# Changing a minibinder against a fungal RNase III domain protein

The target, an RNase III domain-containing protein from Polyporales: MSTSKCPRFSAVQQAILAEIERPDFSAALPPLSDTSWLLILNGSRWQREENERLEFLGDALMYATIGRQLYTKIPLGTPGLYSILRAALHSNQTFSRLAEKLDILAVSGRALQSLTARTFGEGTMTSFKSWGQVKATADLFETIIGTYFNEAGFEALCEWSAELYQRLIVAGKNAYLSQSLVGARISAFAYATRRADVSPVIYHAEKANPSQDVYFGSIL

The starting binder, 66 residues long: MIDVEDLLLPEATIEDQIEQARGLIKAAGILIPYYKRDPSKTARYYEAKEIKRRLVELLRELRRAA

A model of the two together, with the target as the first chain:
């Protein structure tokens, strides 16, 4: 089932994107060698094909490192919470917005156009991102990740991504827990008041359920 | 300093290597101003400039061989 239609996923995704878009959010490129940057940016047909393979690798690596961070940073989280958060953190929208905040993309939209092998026309689509531009920007992010892994290994990638994702995991977790709590209370209260028989036990029991998604993080 | 010939595909035709060299020169052109604006990247700025210089020389050699 696609998680993109879930109201909880939508709330989590929007909270993550809002966090990236805050003026005080900043990101630094992974410390790639000049050789790696020259190869990624060079734009030749052969290198674009290799970038597609690096993108495939980066996709898988981000899936793994996000999972490890969720396990580490939310140690009592349920699989449901992990699954929704990972889906939003690993989305093209998240990758694209992060790529825009990285140093090279933040200062040069021309680098992105050079790497996508496609020009959208000057003045068109520059004010609004098309789905294709979101995907192309996300693909560049994944290519960078695959390249950094080849250069420095998985532990270095995890360390870099932990800095990048720290605030996003918190924002996503808070949005997830807020949706769970509000929905449960509203449904239970509406049912109880319609029966004209309101029980304190029903009200109390519904409040207890949302905390099972995280033992300590959201309650504390 | 890297040897810029190592960035080319050794089995590629001279025409393909010319395309690679032109792309690498363009990539260096993106990196040089990026590094210039950051004082912590001064060493990388000068390395990128030297790499670009060597790539221009390599491109000339490839064109003579073509």
């Amino acid at each position: 089932m696609s998680t993109s239609k879930c109201p909880r996923f939508s709330a989590v995704q929007q909270a993550i994107l809002a966090e990236i878009e805050r003026p005080d959010f900043s990101a630094a490129l992974p410390p790639l060698s000049d050789t790696s940057w020259l190869l990624i940016l060079n734009g030749s047909r052969w290198q674009r094909e290799e970038n597609e393979r690096l993108e495939f690798l980066g996709d898988a690596l981000m899936y793994a490192t996000i999972g490890r961070q969720l396990y580490t940073k939310i140690p009592l989280g349920t699989p449901g919470l992990y699954s929704i958060l990972r889906a939003a953190l690993h989305s093209n929208q998240t990758f694209s917005r992060l790529a825009e905040k990285l140093d090279i993309l933040a200062v040069s939209g021309r680098a992105l156009q050079s790497l996508t092998a496609r020009t959208f026309g000057e003045g068109t689509m520059t004010s609004f991102k098309s789905w294709g531009q979101v995907k192309a920007t996300a693909d560049l992010f994944e290519t960078i990740i695959g390249t950094y892994f080849n250069e420095a290994g998985f532990e270095a990638l995890c360390e870099w991504s932990a800095e990048l994702y720290q605030r996003l995991i918190v924002a996503g977790k808070n949005a997830y827990l807020s949706q769970s709590l509000v929905g449960a209370r509203i449904s239970a209260f509406a049912y109880a008041t319609r029966r004209a028989d309101v029980s304190p036990v029903i009200y109390h029991a519904e409040k207890a359920n949302p905390s099972q998604d995280v033992y300590f993080g959201s309650i504390l | 300093m890297i040897d810029v010939e190592d960035l080319l595909l050794p089995e590629a035709t001279i025409e393909d290597q010319i395309e690679q060299a032109r792309g690498l020169i363009k990539a260096a052109g993106i990196l040089i101003p990026y590094y210039k604006r950051d004082p912590s990247k001064t060493a990388r700025y000068y390395e990128a400039k030297e790499i670009k210089r060597r790539l221009v020389e390599l491109l000339r050699e490839l064109r003579r061989a073509a």

The site centres on a helical stretch of the target, with acidic Asp34, then Thr35 and the hydrophobic Trp37, Leu38, Leu39 and Leu41. Polar Asn42 and Ser44 lead on to Arg45, Trp46 and Gln47, and a loop around Asp103 borders the site. The binder faces it with an N-terminal loop and two helices.

Every structure and binding outcome here is a computer prediction, with nothing measured at the bench. Each variant changes the binder and is compared with the incumbent, the best design so far.

## 1. Ala48 to Tyr

What is the call on Ala48 to Tyr: keep, cut or indifferent? Indifferent; predicted binding is flat, and the incumbent stays.

In the second helix, alanine only grazes the target's Asp34. Tyrosine hydrogen-bonds to it and reaches the target's Leu38. However, the binder's Tyr35 and Arg44 each lose a hydrogen bond, so gains and losses may cancel.

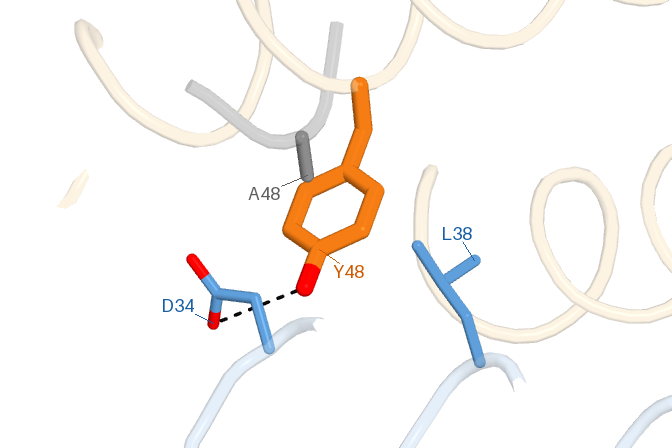
Ala48 (old side chain, gray) to Tyr (new, orange), with the target's Asp34 and Leu38 in blue. Throughout, dashed lines are the polar contacts of just the one model drawn; the description keeps to bonds found in a majority of the models.

## 2. Glu19 to Lys

Does Glu19 to Lys leave binding intact? No, it impairs predicted binding and is dropped.

This first-helix glutamate rests against the target's Ser44, while lysine finds no lasting partner. A positive charge may be unwelcome so near the target's Arg45.

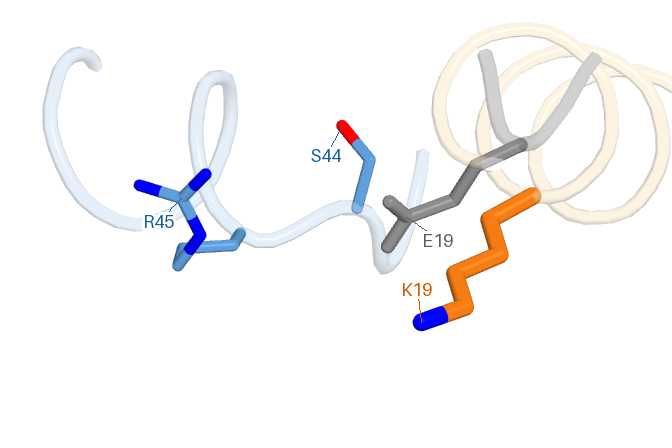
Glu19 to Lys, with the target's Ser44 and Arg45.

## 3. Gly23 to Pro and Tyr34 to Ala

Do Gly23 to Pro and Tyr34 to Ala improve, impair or maintain binding? They likely impair it severely, so neither stays.

Both lie in the first helix. Glycine skims the target's Asn42, whereas proline meets its Gly43 and Ser44 but may strain the helix. Tyrosine touches the target's Leu29 and Ile104 and hydrogen-bonds to Asp103; alanine reaches only Val107. Either change could be responsible.

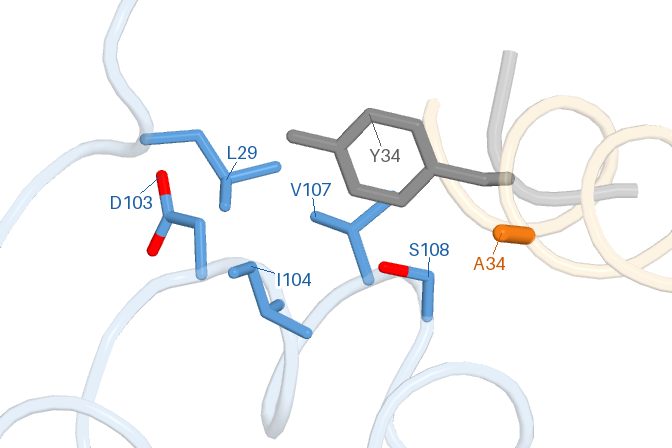
Tyr34 to Ala, with the target's Leu29, Asp103, Ile104, Val107 and Ser108.

## 4. Glu5 to Arg and Glu47 to Arg

Are Glu5 to Arg and Glu47 to Arg bad news for binding? No, the prediction is good news, and both enter the new incumbent.

In the second helix, Glu47 holds a negative charge close to the target's Asp34. Arginine turns that repulsion into a salt bridge. Loop position 5 has no stable target contact before or after, and the binder's Glu19 and Gln20 gain contact with the target's Trp46. The salt bridge is a plausible explanation, though neither change is tested alone.

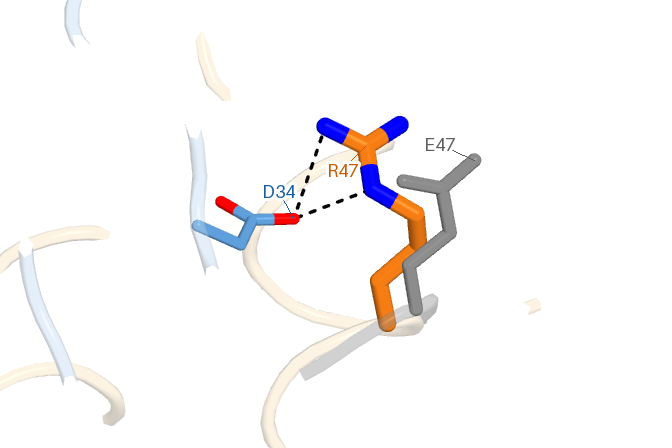
Glu47 to Arg, with the target's Asp34.

## 5. Leu24 to Val

Keep, cut or indifferent on Leu24 to Val? Cut; modelled binding worsens sharply.

Both side chains sit against the target's Leu38 and Asn42 from the first helix, so their partners don't explain the drop. Valine is shorter and less comfortable in a helix, which may loosen the fit.

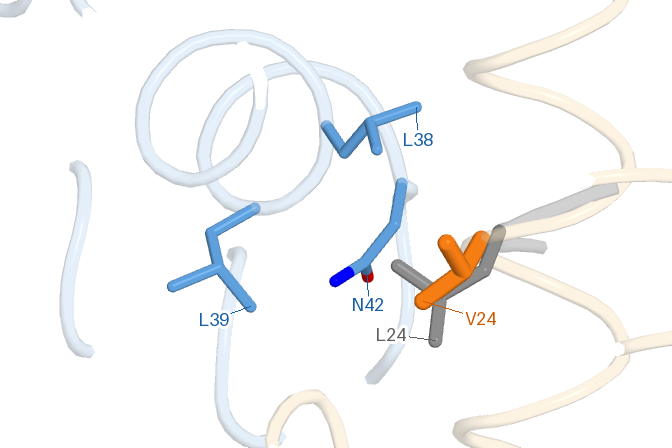
Leu24 to Val, with the target's Leu38, Leu39 and Asn42.

## 6. Tyr34 to Arg and Arg47 to Gln

Does binding survive Tyr34 to Arg with Arg47 to Gln? It is predicted to suffer badly, and the incumbent stands.

Where tyrosine leans on the target's Asp103, arginine hydrogen-bonds to that residue's backbone and also touches Ile104 and Val107. Neutral Gln47, however, gives up the salt bridge and only brushes the target's Asp34. Losing the charge pair, the aromatic ring or both may outweigh the new contacts.

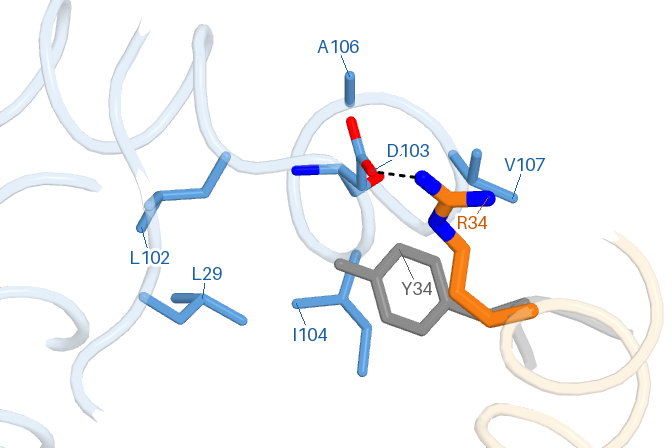
Tyr34 to Arg, with the target's Leu29, Leu102, Asp103, Ile104, Ala106 and Val107.

## 7. Tyr34 to Val

Will Tyr34 to Val improve, impair or maintain binding? It likely impairs it, so tyrosine remains.

Valine trades the target's Asp103 for Val107, and the binder's Glu19 and Gln20 leave the target's Trp46. Since arginine also makes contacts here in a poorer variant, the position may need tyrosine's broad ring more than reach alone.

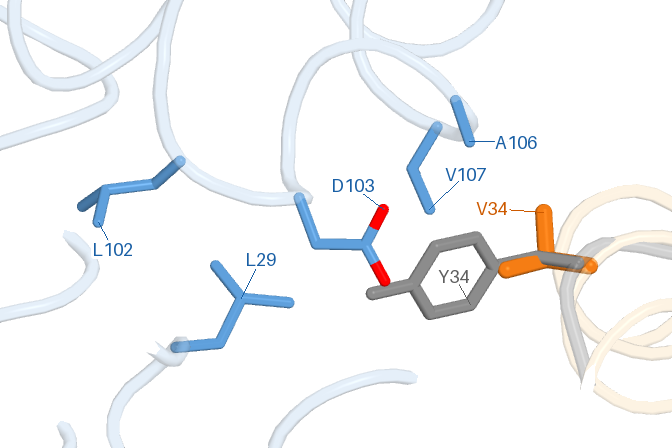
Tyr34 to Val, with the target's Leu29, Leu102, Asp103, Ala106 and Val107.

## 8. Ile2 to Ala and Tyr35 to Arg

Do Ile2 to Ala and Tyr35 to Arg spell trouble for binding? Yes, serious trouble in the prediction, and both are discarded.

In the incumbent, loop residue Ile2 lightly touches the target's Thr35, and first-helix Tyr35 skims its Asp34 and Trp37. The variant cannot be placed reliably on the target. Such faint contacts don't explain so large a loss.

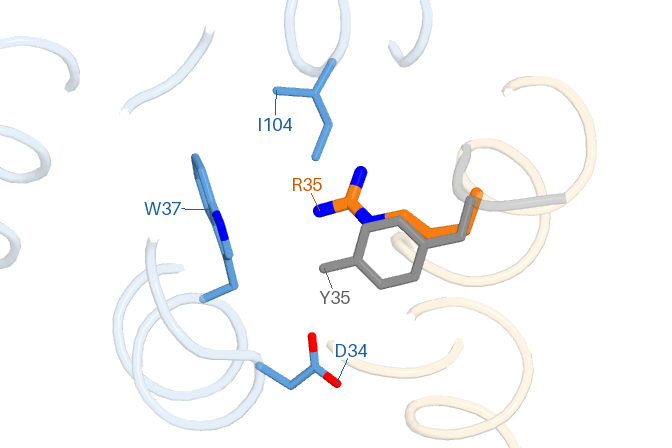
Tyr35 to Arg, with the target's Asp34, Trp37 and Ile104.

## 9. Leu7 to Asn

What is the verdict on Leu7 to Asn? Cut; computed binding is far weaker.

This loop leucine lies against the target's Leu39. With asparagine, the binder's position becomes uncertain. A polar amide is probably a poor cover for that oily surface.

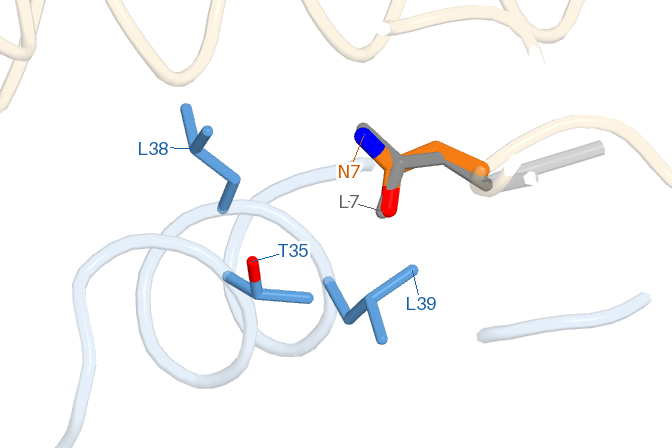
Leu7 to Asn, with the target's Thr35, Leu38 and Leu39.

## 10. Ala27 to Pro and Tyr35 to His

Do Ala27 to Pro and Tyr35 to His leave binding intact? No, predicted binding falls steeply, and neither is kept.

Proline retains alanine's contacts with the target's Leu38 and Leu41, and histidine turns a glancing touch on its Asp34 into a hydrogen bond. Neither suggests a loss. Proline, lacking a backbone NH, may distort the first helix, but the pair leaves the cause open.

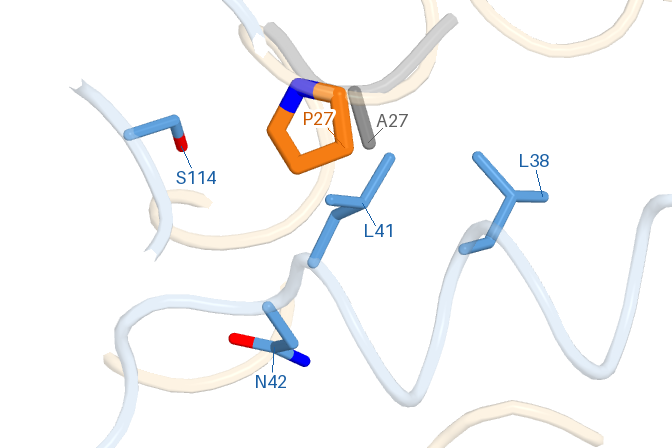
Ala27 to Pro, with the target's Leu38, Leu41, Asn42 and Ser114.

## 11. Leu24 to Ile and Arg44 to Lys

Is binding improved, impaired or maintained by Leu24 to Ile with Arg44 to Lys? Likely much impaired, so the incumbent holds.

Leu24 meets the target's Leu38 and Asn42. Second-helix Arg44 forms a salt bridge with the target's Asp34 and a hydrogen bond to its Leu32 backbone. No dependable arrangement emerges for the variant. Isoleucine branches near the backbone, as valine does, and lysine lacks arginine's forked tip; either difference could matter.

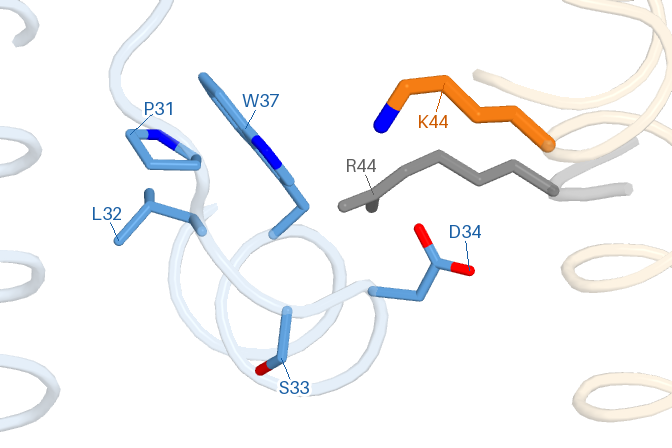
Arg44 to Lys, with the target's Pro31, Leu32, Ser33, Asp34 and Trp37.

## 12. Gly29 to Tyr

Is Gly29 to Tyr bad news for binding? Yes, binding is expected to weaken, and glycine stays.

This first-helix glycine's backbone hydrogen-bonds to the target's Arg110. Tyrosine loses that bond and finds no consistent partner, while the binder's Ile30 also leaves Arg110. The added bulk seems to shift the helix without offering anything in return.

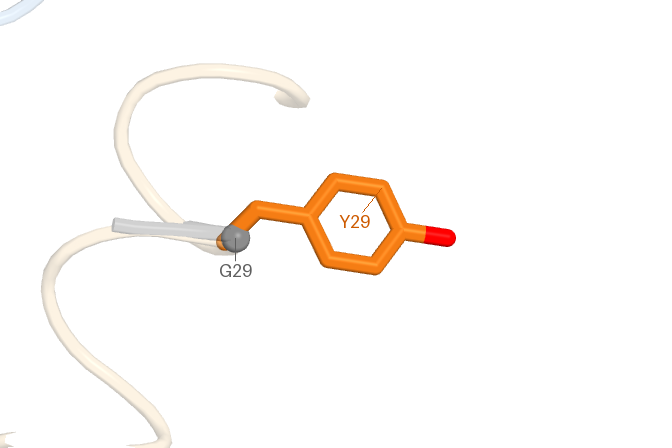
Gly29 to Tyr, with no target residue near enough to draw.

## 13. Leu31 to Ser

Keep, cut or shrug at Leu31 to Ser? Cut; predicted binding worsens greatly.

From the first helix, leucine nestles among the target's Trp37, Leu38 and Leu41. With serine, the model finds no convincing complex. A small polar side chain presumably leaves this hydrophobic patch unfilled.

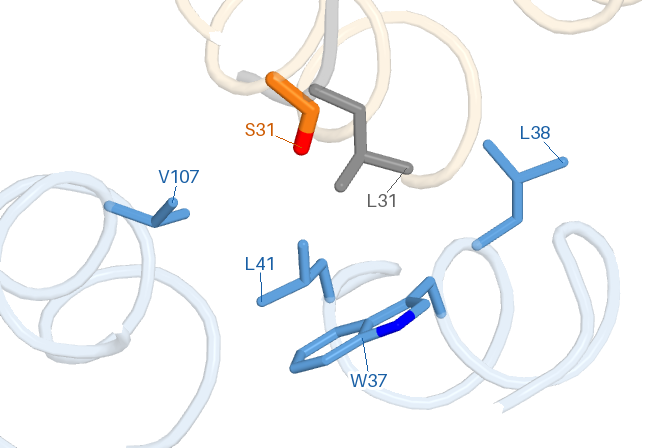
Leu31 to Ser, overlaid on the incumbent's pose, with the target's Trp37, Leu38, Leu41 and Val107.

## 14. Leu9 to Pro

Does Leu9 to Pro leave binding intact? Yes, and it improves predicted binding, making this the new incumbent.

Both side chains lie against the target's Trp46. Proline's ring suits an aromatic face and may steady the loop. The binder's Leu7 gains the target's Thr35, and Glu19 moves from Trp46 to Ser44 and the Arg45 backbone. Those shifts also occur in poorer variants, so they cannot explain the gain alone. Gly29's bond to the target's Arg110 disappears, suggesting it is dispensable.

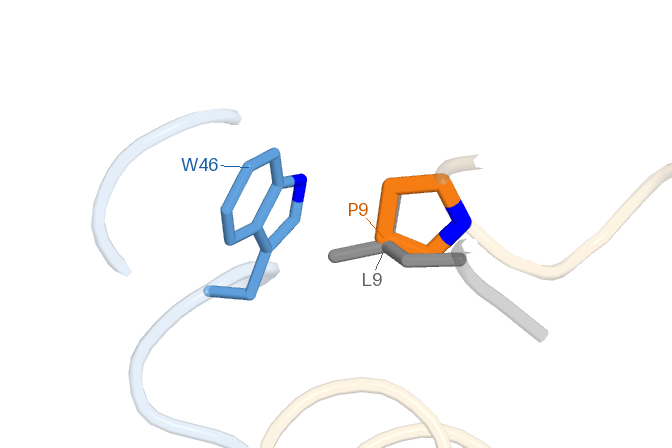
Leu9 to Pro, with the target's Trp46.

## 15. Pro9 to Asp and Ala12 to Gly

Would Pro9 to Asp and Ala12 to Gly improve, impair or maintain binding? They likely impair it heavily, and both are rejected.

Proline and alanine both touch the target's Trp46. Aspartate hardly reaches it, and glycine loses hold. The binder's Gln20 also loses its hydrogen bonds to the target's Asn42, Ser44 and Gln47. Added charge, a floppier loop or both may be to blame.

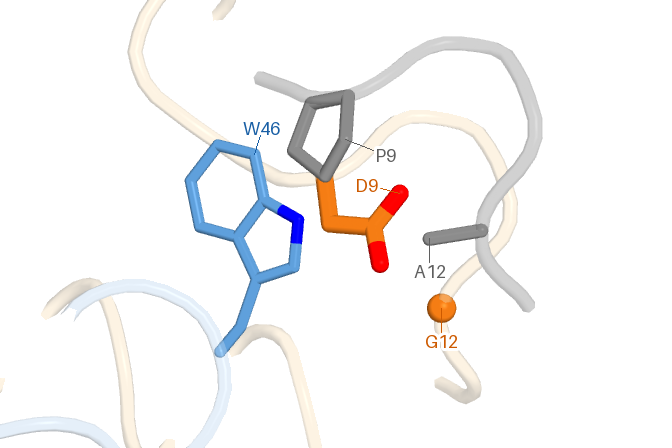
Pro9 to Asp and Ala12 to Gly, with the target's Trp46.

## The best design

Variant 14 is the overall best, carrying Glu5 to Arg, Leu9 to Pro and Glu47 to Arg. It is predicted to bind far better than the start, with a confidently modelled interface.

Its sequence: MIDVRDLLPPEATIEDQIEQARGLIKAAGILIPYYKRDPSKTARYYRAKEIKRRLVELLRELRRAA

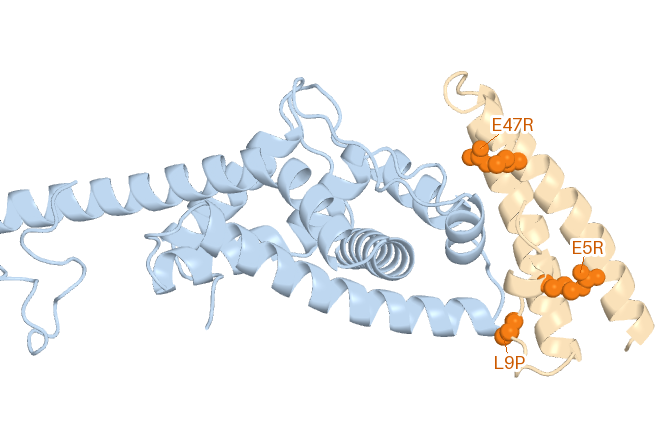
The final complex, with the target pale blue, the binder pale orange and the changed side chains as orange spheres.

## What this target wants

The predictions favor a hydrophobic centre: the binder's Leu7, Leu24, Ala27 and Leu31 covering the target's Trp37, Leu38, Leu39 and Leu41. Beside it, they favor arginines at binder positions 44 and 47, paired with the target's Asp34, and tyrosine at position 34 against the target's Asp103 loop.

The target's Trp46 appears to suit compact nonpolar partners, here Pro9 and Ala12. Nearby, the binder's Glu19 and Gln20 supply hydrogen bonds to the target's stretch from Asn42 to Gln47.

The predictions argue against polar replacements for Leu7 or Leu31, valine at 24 or 34, lysine at 19 and tyrosine at 29. Prolines within the first helix and an acid facing the target's Asp34 also look unfavorable, though that evidence comes only from paired changes.